# Side-chain requirements of a nanobody against a Pseudomonas thioesterase

The target is a thioesterase from an unclassified *Pseudomonas*, or possibly one domain of it. The site spans a helix near the C-terminus, the tail that follows it, and neighbouring strands with an adjoining loop.

Target sequence: MDRNTFTPEQIIEASEALIHRRPIIVRRQVRWGDCDPAQVVYTPRFAEYAVAAAAFFFDDVFGKAFIARRADKSFGYPLRALSFEFEKSLTPHELFDMRVEVSAIRSRTFELTITGLRLDGEVAFRCLFVPICIAVDERRALPLPAEVRTALEEYMAECTTA

Starting nanobody (VHH): QVQLVESGGGLVQPRGSLRLSCAASGFTLSDYAMSWYRQAPGKEREMVSTILGSGRGKNYSDSVKGRFTISRDNAKNTVYLHMNSLKPEDTAVYYCNAINMLNPPWGQGTQVTVSS

Backbone model:
Amino acid sequence: MDRNTFTPEQIIEASEALIHRRPIIVRRQVRWGDCDPAQVVYTPRFAEYAVAAAAFFFDDVFGKAFIARRADKSFGYPLRALSFEFEKSLTPHELFDMRVEVSAIRSRTFELTITGLRLDGEVAFRCLFVPICIAVDERRALPLPAEVRTALEEYMAECTTA
Amino acid sequence: QVQLVESGGGLVQPRGSLRLSCAASGFTLSDYAMSWYRQAPGKEREMVSTILGSGRGKNYSDSVKGRFTISRDNAKNTVYLHMNSLKPEDTAVYYCNAINMLNPPWGQGTQVTVSS
């Protein structure tokens, strides 16, 4: 293997990687471009972090259902709500983890809790990430499809040990 | 306000039975997976059973499997723990709560005491 050659996938994933599947945990490196002059992450960047972690979750949990949605474009899952509680700063080059858990499954929405963890175990932020199911053509909220509800329940069951 | 209230505990002889109740107010219990926890004196709180919002996906710790049954009545916004074949080791304060809720509303719990 050429020591100085990167594929586009390696370049795109250089700052983040899936490191665990149940629950989904994404490890990410803070880039200088994420930070303000005080050398802490600029607040709007946290939304990008949460969206990226959610994308790993969607790909793993919804697989074919997510792909089929994109291909036929009958359903969409735009965000209804996104909120953050910040506890600790993140600084340039710092590695941190984002753990994705399902907290609620409602009629038309579901809730992910995305926890940003510093590698020492301290919580940096907690994010409530709320997608809503819509009919793309009608722009109308719909009940979650049965297969989506089942996938969310299976994820919760696989993540929970009694 | 958001509350969980546990009830149904008491003093029972070994091999006896109890039914615990967990009533929710201020939020819709069926939206959440729910869990029963217990905490014995000097020990950490441990999860003993879980149930999905749909009533599916019931799970039990090894220490209670086969003896305890979790259930829910979503019309009453309530979760139950049916405890059979009770042992002195089951003596603890029992709590319920939502799994992965951002700010979970812990209740006072209900004491279960199994005489030795």
């Amino acid at each position: 293997m050429d020591r100085n050659t990167f594929t586009p996938e390696q370049i795109i994933e250089a700052s983040e990687a899936l490191i665990h599947r149940r629950p989904i945990i994404v490890r990410r490196q803070v880039r200088w471009g994420d930070c303000d002059p005080a050398q802490v992450v600029y607040t709007p960047r946290f939304a990008e972090y949460a969206v990226a972690a959610a994308a790993f979750f969607f790909d793993d949990v919804f697989g074919k259902a997510f792909i089929a949605r994109r291909a036929d474009k009958s359903f969409g899952y735009p965000l209804r709500a996104l909120s953050f509680e910040f506890e600790k700063s993140l600084t340039p080059h710092e590695l941190f983890d984002m753990r994705v858990e399902v907290s609620a499954i409602r009629s038309r929405t579901f809730e992910l809790t995305i926890t940003g963890l510093r590698l020492d175990g301290e919580v940096a932020f907690r994010c409530l990430f709320v997608p809503i199911c819509i009919a793309v053509d009608e722009r109308r909220a719909l009940p979650l499809p049965a297969e989506v509800r089942t996938a969310l329940e299976e994820y919760m069951a696989e993540c929970t040990t009694a | 306000q958001v509350q969980l209230v546990e009830s149904g505990g008491g003093l029972v002889q070994p091999r006896g039975s109890l039914r615990l109740s967990c009533a929710a107010s201020g939020f819709t219990l069926s939206d959440y997976a729910m869990s029963w926890y217990r905490q014995a004196p000097g020990k950490e709180r441990e999860m003993v059973s879980t149930i999905l919002g749909s009533g599916r996906g019931k799970n039990y710790s090894d220490s209670v499997k086969g003896r305890f049954t979790i259930s829910r009545d979503n019309a009453k916004n309530t979760v139950y723990l049916h405890m059979n074949s009770l042992k002195p080791e089951d003596t603890a304060v029992y709590y319920c709560n939502a799994i992965n809720m951002l700010n979970p509303p812990w209740g006072q719990g209900t004491q279960v005491t199994v005489s030795s």

Residues are numbered sequentially along each chain, without an antibody numbering scheme. Nothing here has been tested at the bench: all structures and effects on binding are model predictions. Each step makes one change to the binder and is compared with the incumbent, the best design up to that point.

## CDR3 and CDR2 across the strands and helix

The first step changes isoleucine 99 to valine in CDR3 and is predicted to be harmless, with no clear benefit. Ile99 only grazes the target's Val102, Ser103 and Thr160. The shorter valine no longer reaches Thr160, and the binder's Ala33 loses its packing against the target's Met156. These losses appear to cost little, and the starting design remains the incumbent.

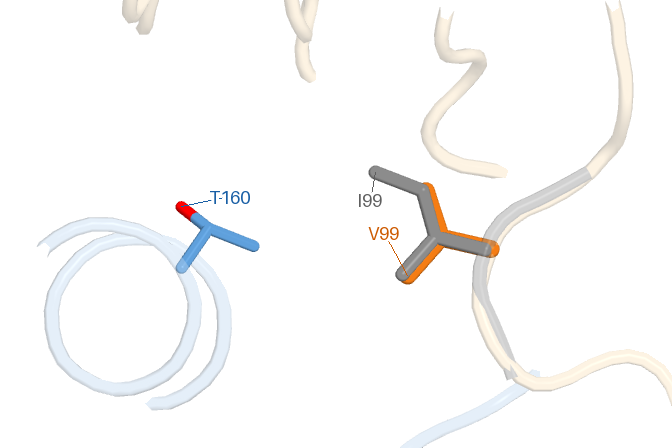
Isoleucine 99 to valine beside the target's Thr160, with the old side chain gray, the new one orange and target residues blue, as in all close-ups. These views use one predicted model apiece and draw its polar contacts as dashes; the description keeps to bonds found in a majority of the models.

Changing leucine 52 to arginine in CDR2 is predicted to impair binding severely. Leu52 rests against Glu153 of the target helix, whereas the variant cannot be placed on the target with confidence. Arginine might seem a natural partner for glutamate, but this spot may favor nonpolar packing against the glutamate's carbon chain.

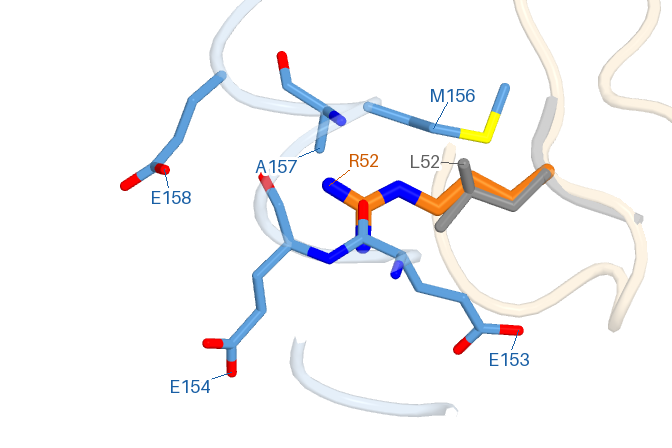
Leucine 52 to arginine, laid onto the incumbent's pose, near the target's Glu153, Met156 and Ala157.

In CDR3, asparagine 100 to aspartate gives a far poorer predicted binder. Asn100 packs against the target's Glu101 and Ser103, donates a hydrogen bond to the backbone of Val102, and bonds through its own backbone to Thr113. No reliable complex emerges with aspartate, probably because it lacks the amide donor and brings negative charge close to Glu101.

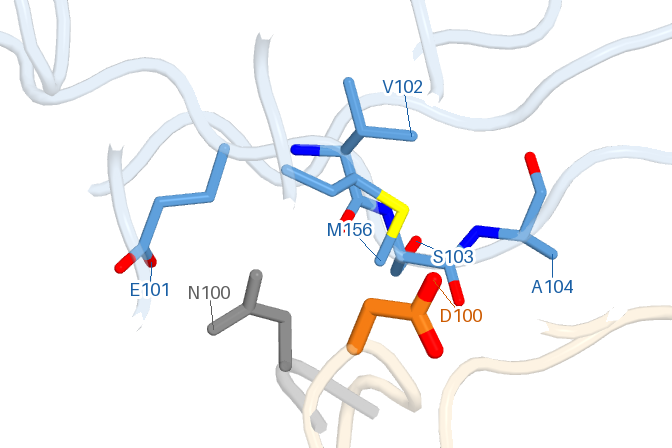
Asparagine 100 to aspartate, laid onto the incumbent's pose, by the target's Glu101, Val102 and Ser103.

## CDR1 between the helix and the strand

Alanine 33 to tryptophan is predicted to destabilize the complex greatly. The methyl group of Ala33 sits against the target's Met156, and with tryptophan the binding mode becomes uncertain. A space that suits alanine probably cannot hold an indole ring.

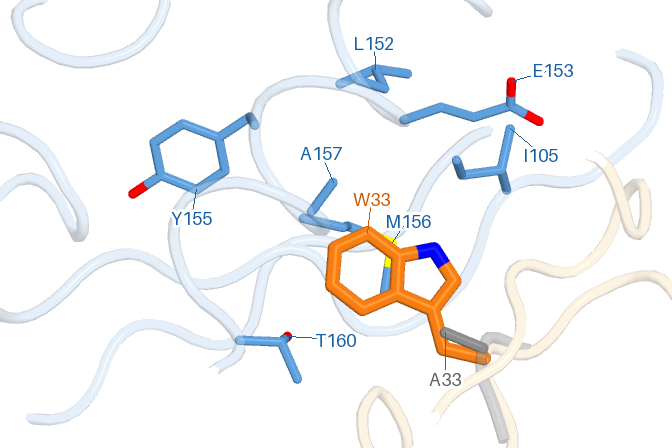
Alanine 33 to tryptophan, laid onto the incumbent's pose, among target residues including Ile105, Leu152 and Met156.

With tyrosine 32 changed to isoleucine, predicted affinity is much lower. Tyr32 lies against the target's Ser103 and Ala104 and forms a hydrogen bond with Arg106. Isoleucine keeps nonpolar character but has neither a flat ring nor a hydroxyl, which may be why no dependable arrangement is found.

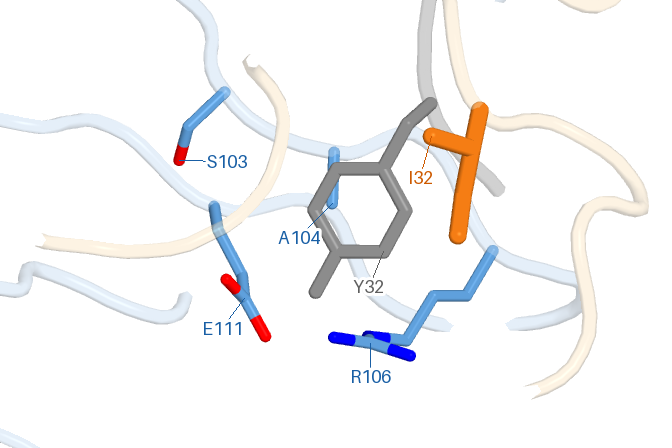
Tyrosine 32 to isoleucine, laid onto the incumbent's pose, near the target's Ser103, Ala104 and Arg106.

Tyrosine 32 to asparagine is also predicted to be very harmful. Asparagine can form hydrogen bonds, but it is much shorter, and the binder's position is again unresolved. The two variants suggest that the site needs the combined reach, packing surface and polar tip of tyrosine.

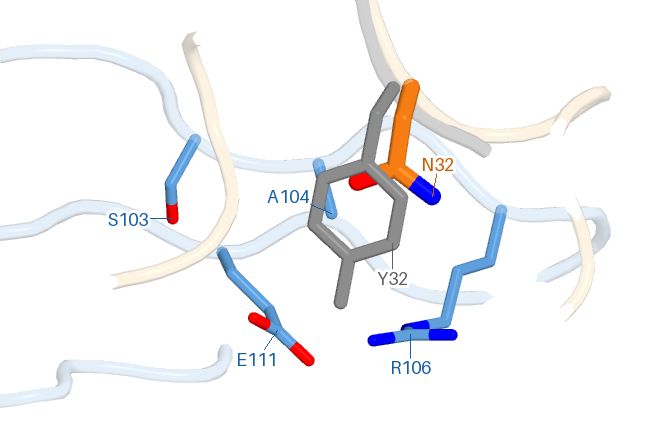
Asparagine in place of tyrosine 32, laid onto the incumbent's pose, with the target's Ser103, Ala104 and Arg106.

## Positions 100 and 52

Changing asparagine 100 to leucine is predicted to impair binding sharply. Leucine is similar in size and uncharged, yet gives no convincing complex. It cannot donate a side-chain hydrogen bond to the backbone of the target's Val102, so filling the space appears insufficient.

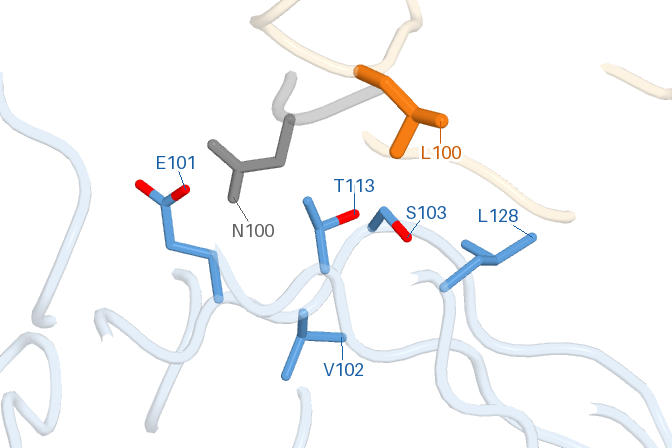
Asparagine 100 to leucine, laid onto the incumbent's pose, near the target's Glu101, Val102 and Thr113.

Leucine 52 to histidine yields a much poorer predicted binder. The packing on the target's Glu153 gives way to an uncertain placement of the whole nanobody. Histidine is rigid and polar, and like arginine it may be ill suited to lying against this face of the helix.

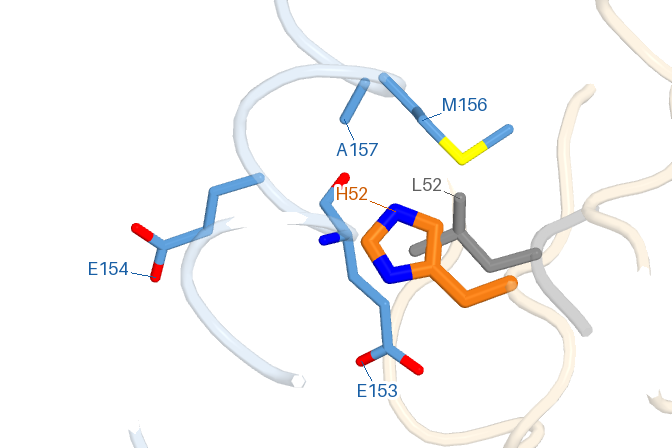
Leucine 52 to histidine beside the target's Glu153, Glu154, Met156 and Ala157.

Asparagine 100 to glycine is predicted to be strongly destabilizing, and leaves no well-defined complex. Glycine removes both the packing against the target's Glu101 and Ser103 and the amide that bonds to Val102. It may also make CDR3 more flexible.

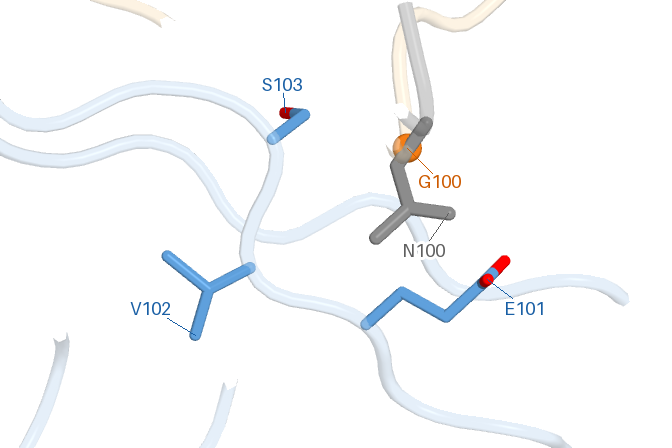
Asparagine 100 to glycine at the target's Glu101, Val102 and Ser103.

Changing leucine 52 to methionine is predicted to improve binding. Where leucine packs only against the target's Glu153, methionine also reaches Met156 and Ala157, and the binder's Ser54 gains a backbone hydrogen bond to Glu153. A flexible, unbranched, nonpolar chain can plausibly follow the helix surface without the polarity of arginine or histidine. The Met52 design becomes the incumbent.

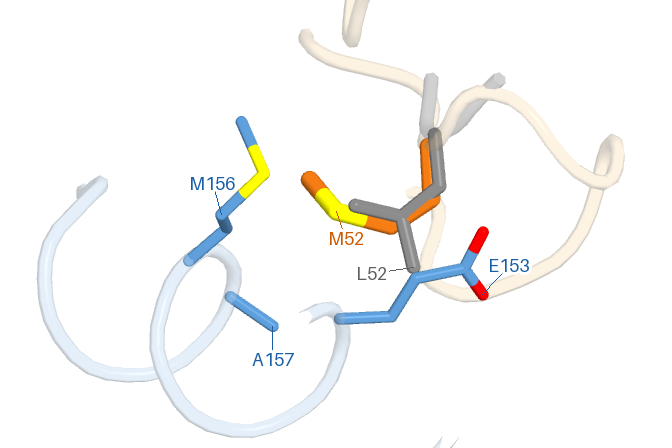
Leucine 52 to methionine against the target's Glu153, Met156 and Ala157.

## The base of CDR1 and the strand-facing side of CDR3

In CDR1, leucine 29 to phenylalanine is predicted to be very harmful. Leu29 has no persistent contact with the target, so contacts do not explain why the variant cannot be positioned reliably. This residue often points into the nanobody's core, where a larger ring could displace the loop carrying the binder's Asp31 and Tyr32.

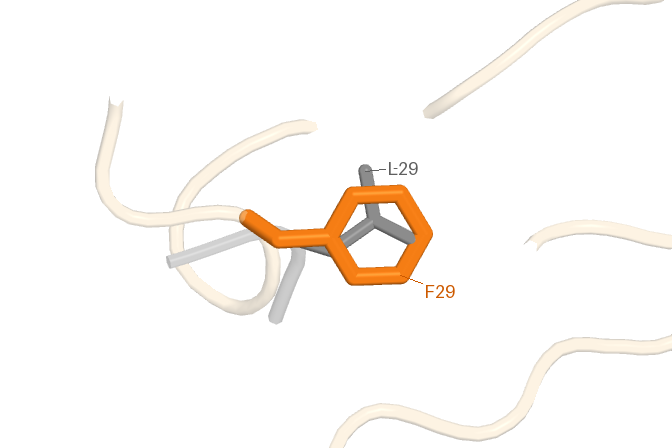
Leucine 29 to phenylalanine, with no target residue close enough to be drawn.

When asparagine 100 to glycine is made in the Met52 incumbent, predicted affinity is again far lower. The binding mode is uncertain, so the broader packing on the helix apparently cannot replace the hold of Asn100 on the target's strand.

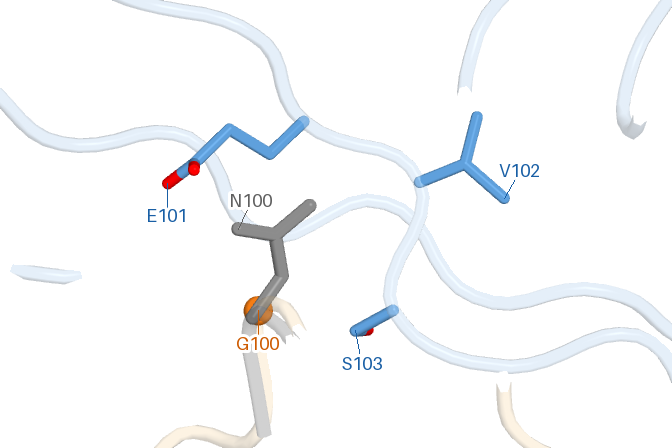
Asparagine 100 to glycine in the Met52 design, by the target's Glu101, Val102 and Ser103.

## The outer edges of CDR2 and CDR3

Glycine 57 to isoleucine in CDR2 is predicted to stabilize the complex. Glycine makes no steady contact, while isoleucine packs against the target's Glu153 and Glu154, presumably along their carbon chains. Elsewhere, the binder's Asn100 loses its packing on Ser103 and its backbone bond to Thr113, and the binder's Leu102 slips away from Arg126. The added helix contact seems to outweigh these losses, and Ile57 joins Met52 in the incumbent.

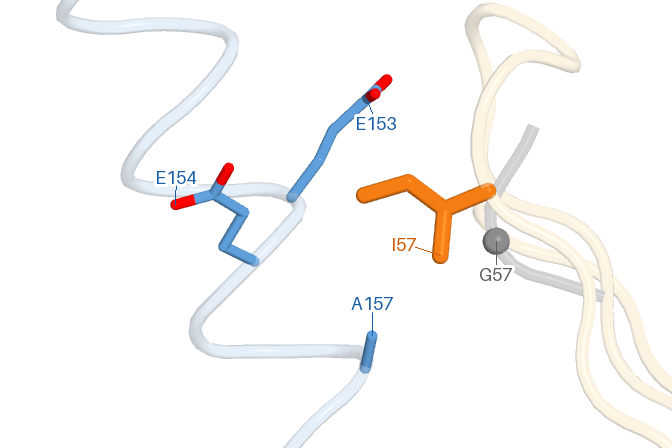
Glycine 57 to isoleucine near the target's Glu153, Glu154 and Ala157.

Leucine 102 to arginine in CDR3 is predicted to be helpful. Leucine now only brushes the target's Glu85 and Arg126, whereas arginine forms a salt bridge with Glu85 and packs against Arg126. This brings two positive charges close together, but the neighbouring carboxylate probably offsets the repulsion. Arg102 is carried forward.

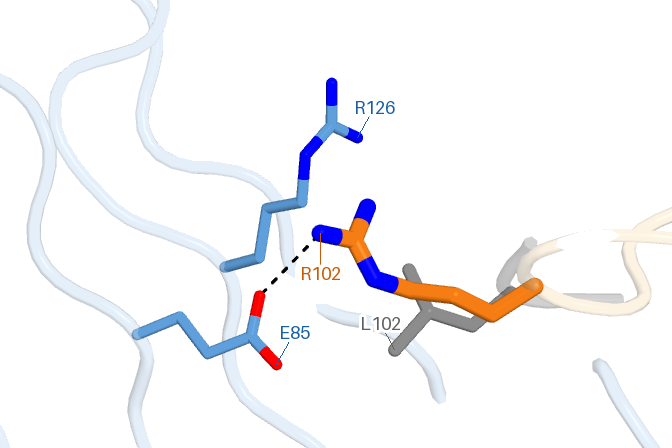
Leucine 102 to arginine with the target's Glu85 and Arg126.

In this incumbent, asparagine 100 to glycine makes a far poorer predicted binder. A complex can be modelled this time, but the packing on the target's Glu101 and the bond to the Val102 backbone are gone, leaving a faint touch on Ser103. The binder's Ala33 also loses contact with the target's Met156. A new hydrogen bond from the binder's Asn59 to the backbone of the target's Ala157 does not appear to compensate, and Asn100 stays.

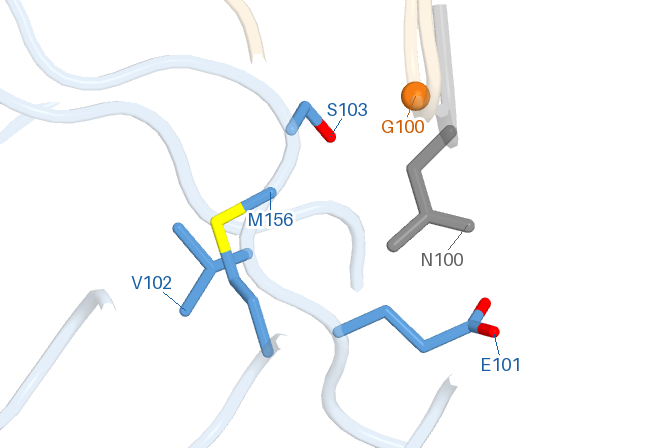
Asparagine 100 to glycine near the target's Glu101, Val102, Ser103 and Met156.

## The interface as a whole

The best design carries Met52, Ile57 and Arg102. It is a far better predicted binder than the starting nanobody, and its interface is modelled with confidence.

Final sequence: QVQLVESGGGLVQPRGSLRLSCAASGFTLSDYAMSWYRQAPGKEREMVSTIMGSGRIKNYSDSVKGRFTISRDNAKNTVYLHMNSLKPEDTAVYYCNAINMRNPPWGQGTQVTVSS

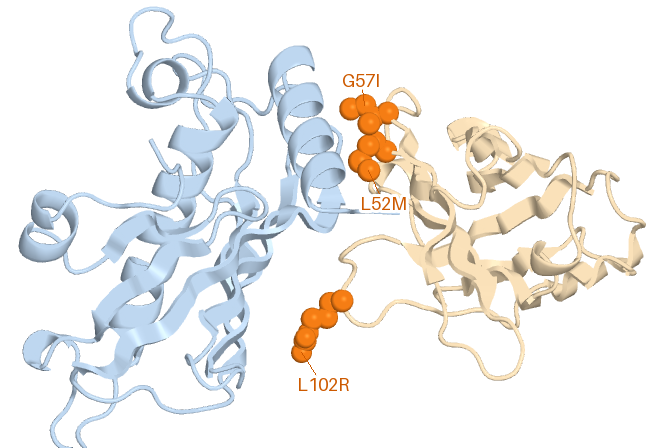
The final complex, with the target pale blue, the binder pale orange and the side chains that differ from the start as orange spheres.

Several contacts belong to residues that are never varied. The binder's Asp31 forms a backbone-to-backbone hydrogen bond with the target's Ile105 and a salt bridge with Arg106, while framework Met47 and Ser61 rest on the target's tail. The binder's Arg56, initially paired with the target's Glu153, now bonds to Thr150.

Along the target's strands, the predictions favor specific polar partners. These are an amide at binder position 100 to bond to the Val102 backbone, a tyrosine at 32 to cover Ser103 and Ala104 and reach Arg106, and an arginine at 102 to pair with Glu85. On the target's helix they favor nonpolar packing despite its acidic residues: flexible methionine at binder position 52, isoleucine at 57, and a small side chain at 33 against Met156. Position 99 accepts either isoleucine or valine.

The predictions argue against arginine or histidine at binder position 52, large rings at 29 or 33, shorter non-aromatic residues at 32, and any side chain at 100 that gives up the amide donor.